Nanobody design against a bacterial iron-sulfur cluster assembly accessory protein

The target was a bacterial iron-sulfur cluster assembly accessory protein, with this sequence: MITLSPRAADQIRQMQRDNAATGQPLRVLVEDGGCSGHQYGMSFDDPRPDDTRMESEGVPIVVDPASLKHLDGTHIDFDDGLQGRGFEIKNPNAKNTCGCGKSFG

The starting binder was a 119-residue nanobody: QLQLVETGGGLVKPGGSLRLSCVVSGFTSSNYINAWVRQAPGKELEWVSSILPGHNSTYYEDSVKGRFTISTDNAKNTLYLQMSSLKPEDTAVYYCARQNLFRIGSWYWGQGTQVTVSS

Predicted complex (target, then binder):
Amino acid sequence: MITLSPRAADQIRQMQRDNAATGQPLRVLVEDGGCSGHQYGMSFDDPRPDDTRMESEGVPIVVDPASLKHLDGTHIDFDDGLQGRGFEIKNPNAKNTCGCGKSFG
Amino acid sequence: QLQLVETGGGLVKPGGSLRLSCVVSGFTSSNYINAWVRQAPGKELEWVSSILPGHNSTYYEDSVKGRFTISTDNAKNTLYLQMSSLKPEDTAVYYCARQNLFRIGSWYWGQGTQVTVSS
């Protein structure tokens, strides 16, 4: 459903340690906003009864019902070397992709 | 209220050095990518350098590699760019920028500091 590259999973595990969230699932969410009309977010919190639960690269993932409509088939990568841009989203449901270079200001 | 404030710009002769600083106020999270971005007169924004948290992994645009060094001081919430062997083509407004890793694709940036390299 949602997939992580190995690099993204490694970075997420580091973020879990840094935020005292080891063992909590990764929440992936979508809000309206941003330069392309969608804002992608992540958090670490406990599963809720209505969440869809999944796992990628050993990282448990939860998604609320409203966000799931926008996230099916989404791939999350982490660019740690080429241009240093951090997490990148590849979402087949998005008509426009927000590039970080166009969001300044 | 998160704010990024750049300092350290100025006028310098070719071959000179400057150290840019970026202080972040209102900081509440430690999971950021930090970057320097510049805009020369009449040109598009150009990524100069990035530093990832935790492992000090760094990226440099080819034209500055070997001359510029990015670093952080997390105790002071400060990002640095040490610039050496400056050239006239380095003339630009330099912005510090950060991405909260929990807000994919969103960058915050400051007002910028002018660097002018001229004889």

The site comprised a helical stretch of the target from Gln11 to Asn19, strands bearing Tyr40, Met42, Phe44, Phe78, Phe87 and Ile89, and a loop from Asp80 to Gly86. Numbering is sequential along each chain, not by an antibody scheme, and all mutations were in the binder. Structures and binding effects alike were computed, not measured.

The first mutant, Phe102Leu/Ile104Leu, looked like a downgrade in silico. In CDR3, Phe102 had packed against target Met15, Met42, Ser43 and Phe44, and Ile104 against target Tyr40, Met42, Phe87 and Ile89, both also making backbone hydrogen bonds to the strand. The mutant could not be placed reliably. Since leucine is hydrophobic too, shape probably mattered at one or both positions.

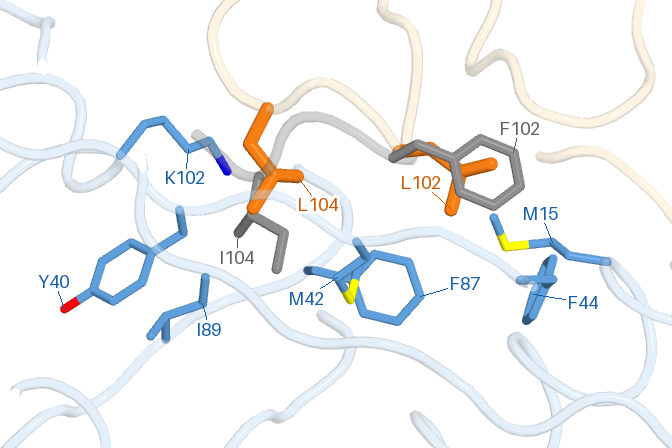
Phe102Leu/Ile104Leu near target Met15, Tyr40, Met42 and Phe87, with old side chains gray, new ones orange and target residues blue. Dashes in these pictures mark polar contacts in a single prediction; only those that persist from model to model count as bonds in the text.

With Ser50Tyr/Arg103Asn, predicted recognition was poorer than in the starting design. Ser50 in CDR2 had rested on target Gly84, and Arg103 in CDR3 had formed a salt bridge with target Glu31. No dependable pose emerged, but crowding by the ring or loss of the charge could have been responsible.

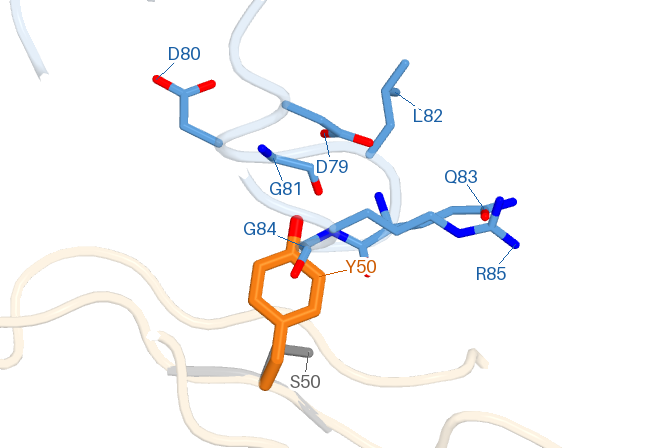
Ser50Tyr, overlaid on the earlier pose, beside target Asp79 through Arg85.

Leu52Asn/Gln99Asp was modelled to bind more weakly than the starting design. Leu52 in CDR2 had packed against target Phe78, while Gln99 in CDR3 grazed target Arg85, Gly86 and Phe87. The new geometry was uncertain, and neither mutation could be blamed alone.

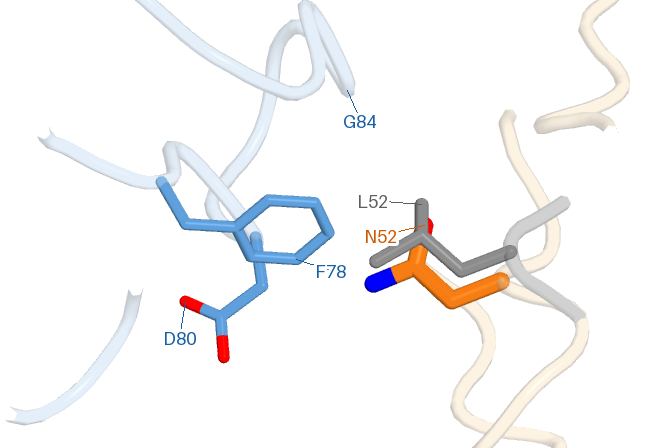
Leu52Asn beside target Phe78, Asp80 and Gly84.

Carrying Ser30Lys/Asn31Ser in CDR1, the binder improved in predicted binding. Ser30 had lacked a steady partner, whereas Lys30 lay against target Asp18, plausibly helped by their opposite charges. Ser31 kept the hydrogen bond to target Asn19 and added packing on Met15. Elsewhere, binder Leu101 gained packing on target Phe78 as binder Ile33 lost it. This mutant became the current lead.

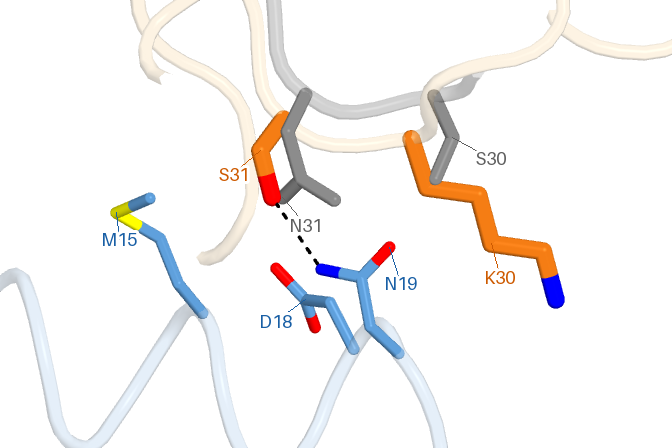
Ser30Lys/Asn31Ser with target Met15, Asp18 and Asn19.

For Ser31Gly/Leu101Val/Phe102Tyr, the computed verdict was a large loss. Ser31 had bonded to target Asn19, Leu101 had packed against target Met15, Phe78 and Phe87, and Phe102 had spanned the target's helix and strand. Trimming two side chains and adding a hydroxyl to the third may have spoiled that fit, though no reliable pose showed how.

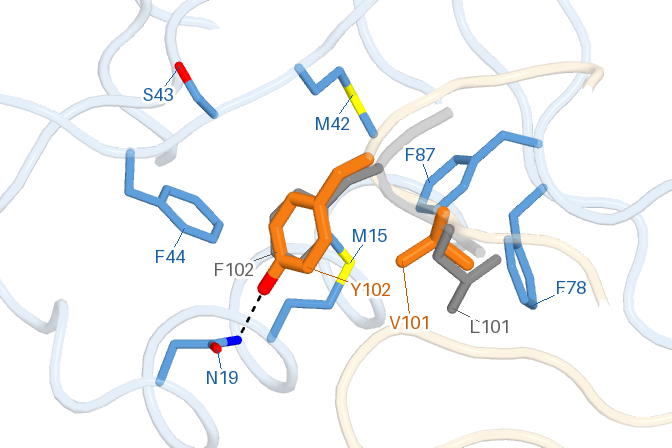
Leu101Val/Phe102Tyr among target Met15, Met42, Phe44, Phe78 and Phe87.

Checked in silico, Ile33Ser/Arg103Val looked like a step down. In the current lead, Ile33 in CDR1 only brushed target Phe78 and the nearby loop, and Arg103 merely grazed target Tyr40. The mutant's placement was uncertain, and these faint contacts did not explain the loss.

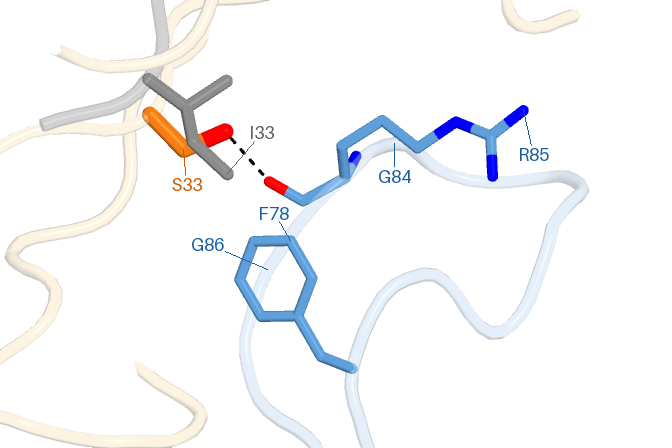
Ile33Ser near target Phe78, Gly84, Arg85 and Gly86.

In the Gly54Ile/Tyr59Ala mutant, modelled recognition fell below that of the current lead. Within CDR2, Ile54 gained only a glancing contact with target Gln11. Tyr59 had lain across target Asp80, Gly81 and Leu82 and hydrogen-bonded to the Asp80 backbone, but alanine retained just the Gly81 contact. Losing the ring and its hydroxyl was a plausible cost.

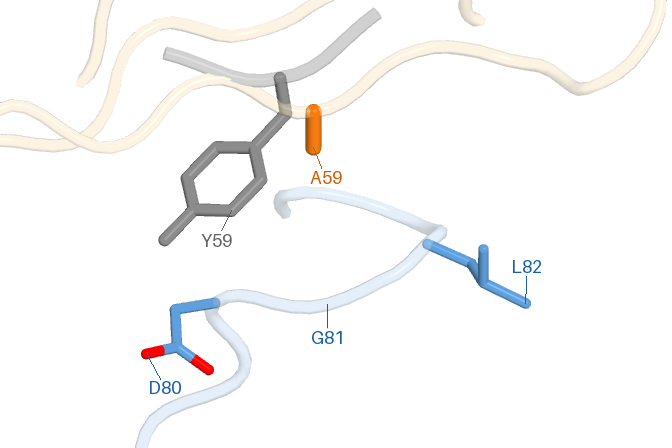
Tyr59Ala against target Asp80, Gly81 and Leu82.

Lys30Ser/Leu52Asn/Ser106Ala was predicted to bind far more weakly than the current lead. It removed the lysine lying on target Asp18 and the leucine lying on target Phe78 and Asp80, while Ser106 in CDR3 had no steady partner. Undoing the helix contact may have contributed, but no trustworthy pose was available.

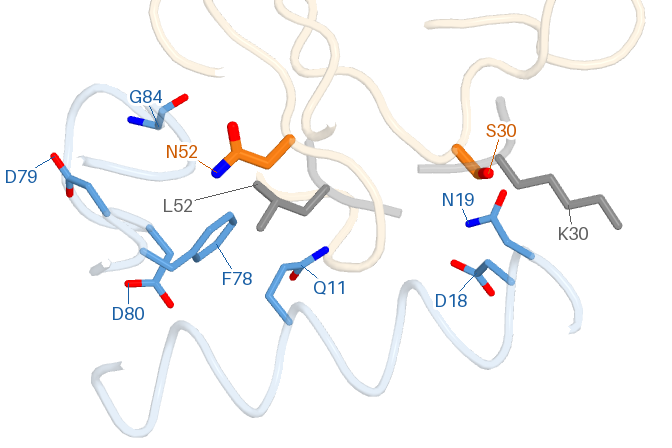
Lys30Ser/Leu52Asn with target Gln11, Asp18, Phe78 and Asp80.

With Ser31Tyr/Gln99Phe/Phe102Glu, the binder was severely impaired in predicted binding. Ser31 had hydrogen-bonded to target Asn19, and Gln99 to the backbone of target Arg85. The complex could not be modelled confidently, but two bulky rings could have disrupted those bonds, and glutamate seemed ill suited to replace phenylalanine among target Met15, Met42 and Phe44.

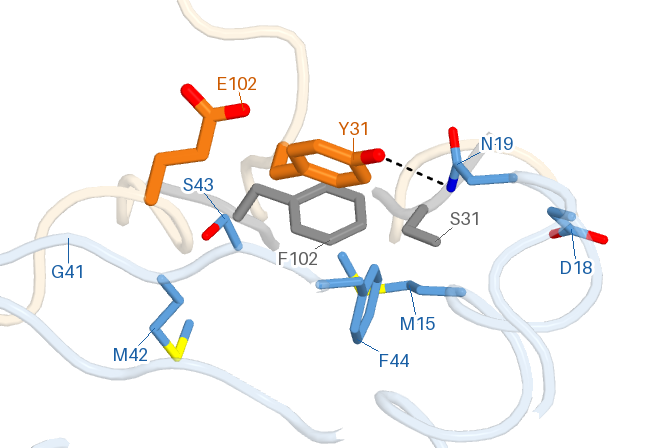
Ser31Tyr/Phe102Glu near target Met15, Asn19, Met42 and Phe44.

The computed verdict on Leu52Asn/Ser106Lys was a gain. Asn52 gave up leucine's packing on target Phe78, but its amide hydrogen-bonded to target Gln11 and Asp80. Lys106 only skimmed target Gln39. Asn52 had also appeared in two losing mutants, so its value may have depended on, or been masked by, the accompanying mutations. Both changes were carried forward.

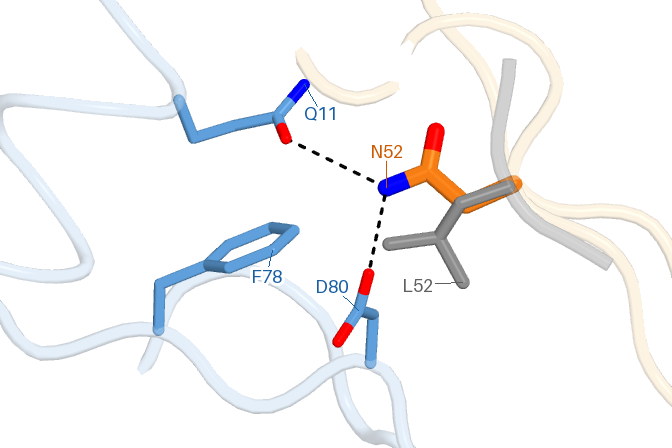
Leu52Asn with target Gln11, Phe78 and Asp80.

Gly54Ser/Gln99Leu/Asn100Asp looked like an upgrade in silico. Where glycine had hardly reached the helix, Ser54 hydrogen-bonded to target Gln11 and packed against Gln14. Leu99 lost the bond to the target Arg85 backbone, and binder position 100 had no steady contact before or after. Binder Ile104 also lost its backbone bond to target Tyr40. The serine offered the clearest explanation, although it was not tested alone, and all three mutations entered the current lead.

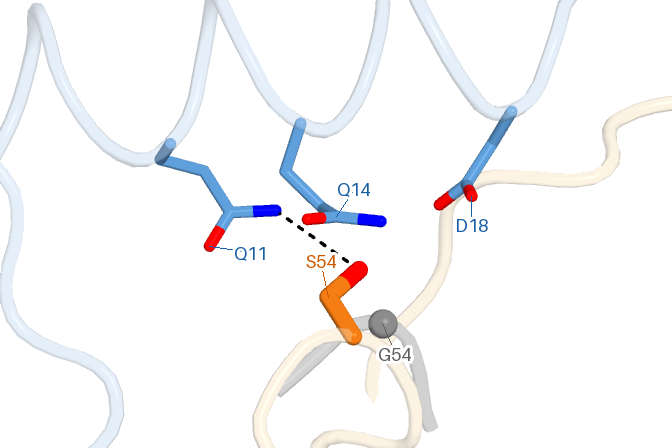
Gly54Ser beside target Gln11, Gln14 and Asp18.

With Ser31Tyr/Ser54Ile, predicted recognition was far poorer than in the current lead. Tyr31 still engaged target Met15 and Asn19, while Ile54 packed against target Gln14 and Asp18 but could not hydrogen-bond to Gln11. Binder Leu101 lost its packing on target Gln11, Met15 and Phe78, suggesting that the added bulk displaced part of CDR3.

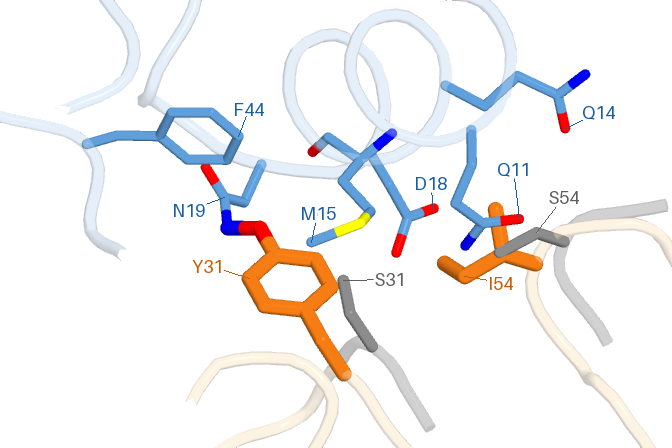
Ser31Tyr/Ser54Ile along target Gln11, Gln14, Met15, Asp18 and Asn19.

Asn34Ser/Leu99Arg was expected to bind more weakly than the current lead. Position 34 in CDR1 made no steady contact either way. Arg99 added hydrogen bonds to the backbone of target Gly84 and Arg85, while binder Tyr59 slipped off target Leu82. The contacts did not clearly account for the loss.

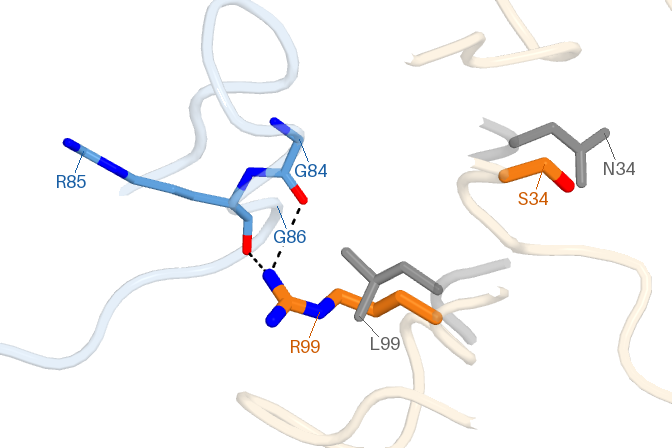
Asn34Ser/Leu99Arg near target Gly84, Arg85 and Gly86.

Carrying Ser54Gly/Leu99Phe/Phe102Asp, the binder was greatly impaired in modelled binding. It lost the hydroxyl bonded to target Gln11, enlarged a residue that had grazed target Arg85, and swapped the ring against target Met42 and Phe44 for a carboxylate. No convincing pose resulted, but a charge on that hydrophobic surface was probably costly.

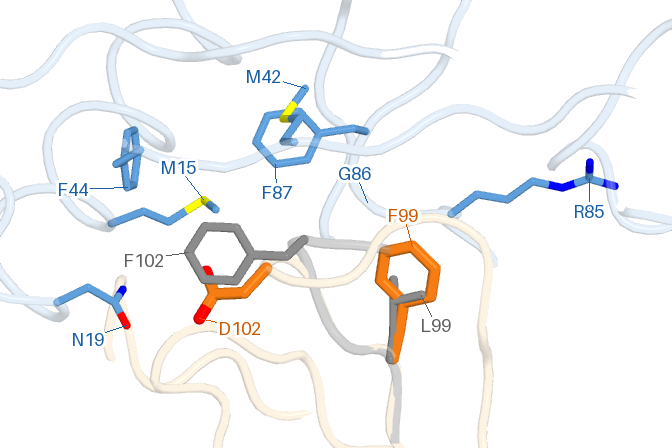
Leu99Phe/Phe102Asp, overlaid on the earlier pose, with target Met15, Met42, Phe44 and Arg85.

Asn52Phe/His55Thr/Leu99Asn came out as a predicted loss. Phe52 recovered packing on target Phe78 but forfeited the hydrogen bonds to Gln11 and Asp80, and neither Thr55 nor Asn99 held a steady contact. Binder positions 54 and 55 also lost their bonds to target Gln11, so the added packing apparently could not replace this polar network.

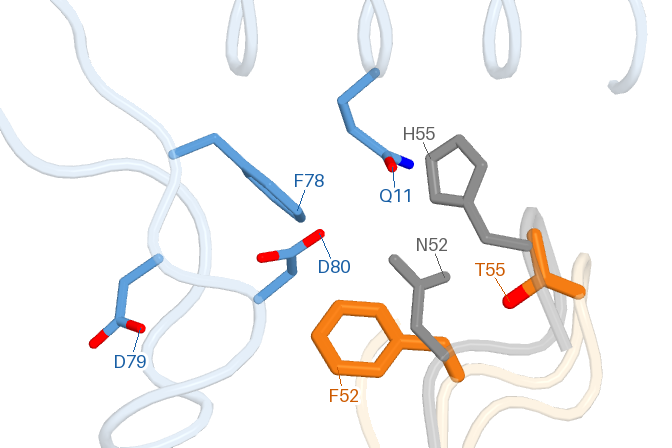
Asn52Phe/His55Thr near target Gln11, Phe78 and Asp80.

In silico, Ser31Pro/Tyr59Val looked like a major downgrade. Pro31 stayed against target Met15 but lost the hydrogen bond to Asn19. Val59 kept contact with target Gly81 and Leu82 but neither packed against nor bonded to Asp80. Removing hydrogen bonds from both helix and loop likely explained the drop.

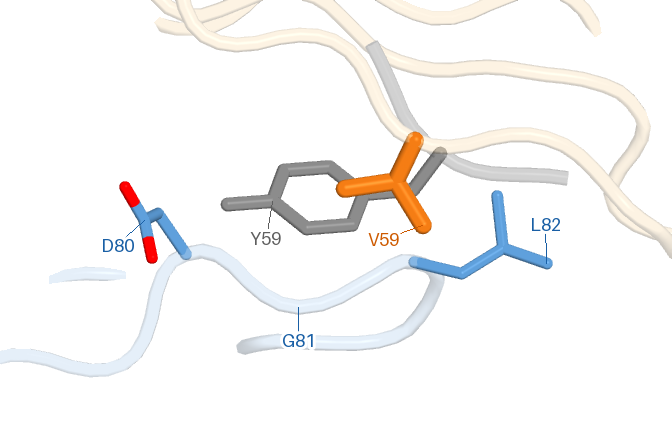
Tyr59Val beside target Asp80, Gly81 and Leu82.

The best design carried Ser30Lys/Asn31Ser/Leu52Asn/Gly54Ser/Gln99Leu/Asn100Asp/Ser106Lys. It was predicted to bind far better than the starting nanobody, with moderate confidence in the interface. Its sequence was: QLQLVETGGGLVKPGGSLRLSCVVSGFTSKSYINAWVRQAPGKELEWVSSINPSHNSTYYEDSVKGRFTISTDNAKNTLYLQMSSLKPEDTAVYYCARLDLFRIGKWYWGQGTQVTVSS

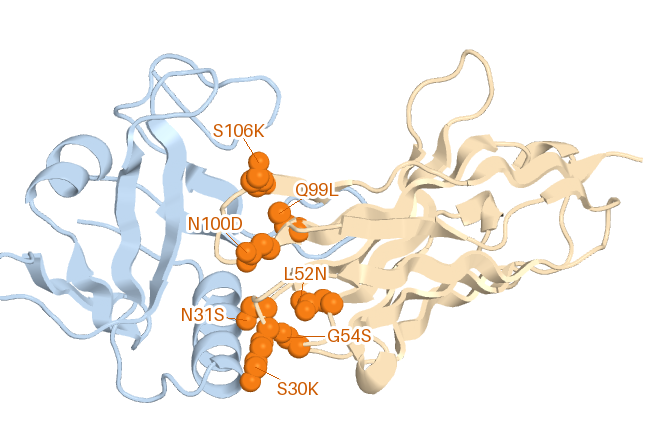
The final complex, with the target pale blue, the binder pale orange and side chains that differ from the start as orange spheres.

The predictions favored a hydrophobic CDR3 core, with binder Leu101, Phe102 and Ile104 covering target Met15, Met42 and the surrounding aromatics. Every mutant that replaced Phe102 fared worse, although each carried other mutations. Around that core they favored Lys30 against target Asp18, a small hydrogen-bonding Ser31 at target Asn19, polar Asn52, Ser54 and His55 around target Gln11, and Tyr59 across the target's Asp80 loop. Binder positions 99, 100 and 106 made little direct contact in the best design. With the caveat that no mutation was tested singly, the predictions argued against an acidic residue at binder position 102, bulky side chains at 31 and 54, small aliphatic ones at 59, and trading the CDR2 hydrogen bonds for hydrophobic packing.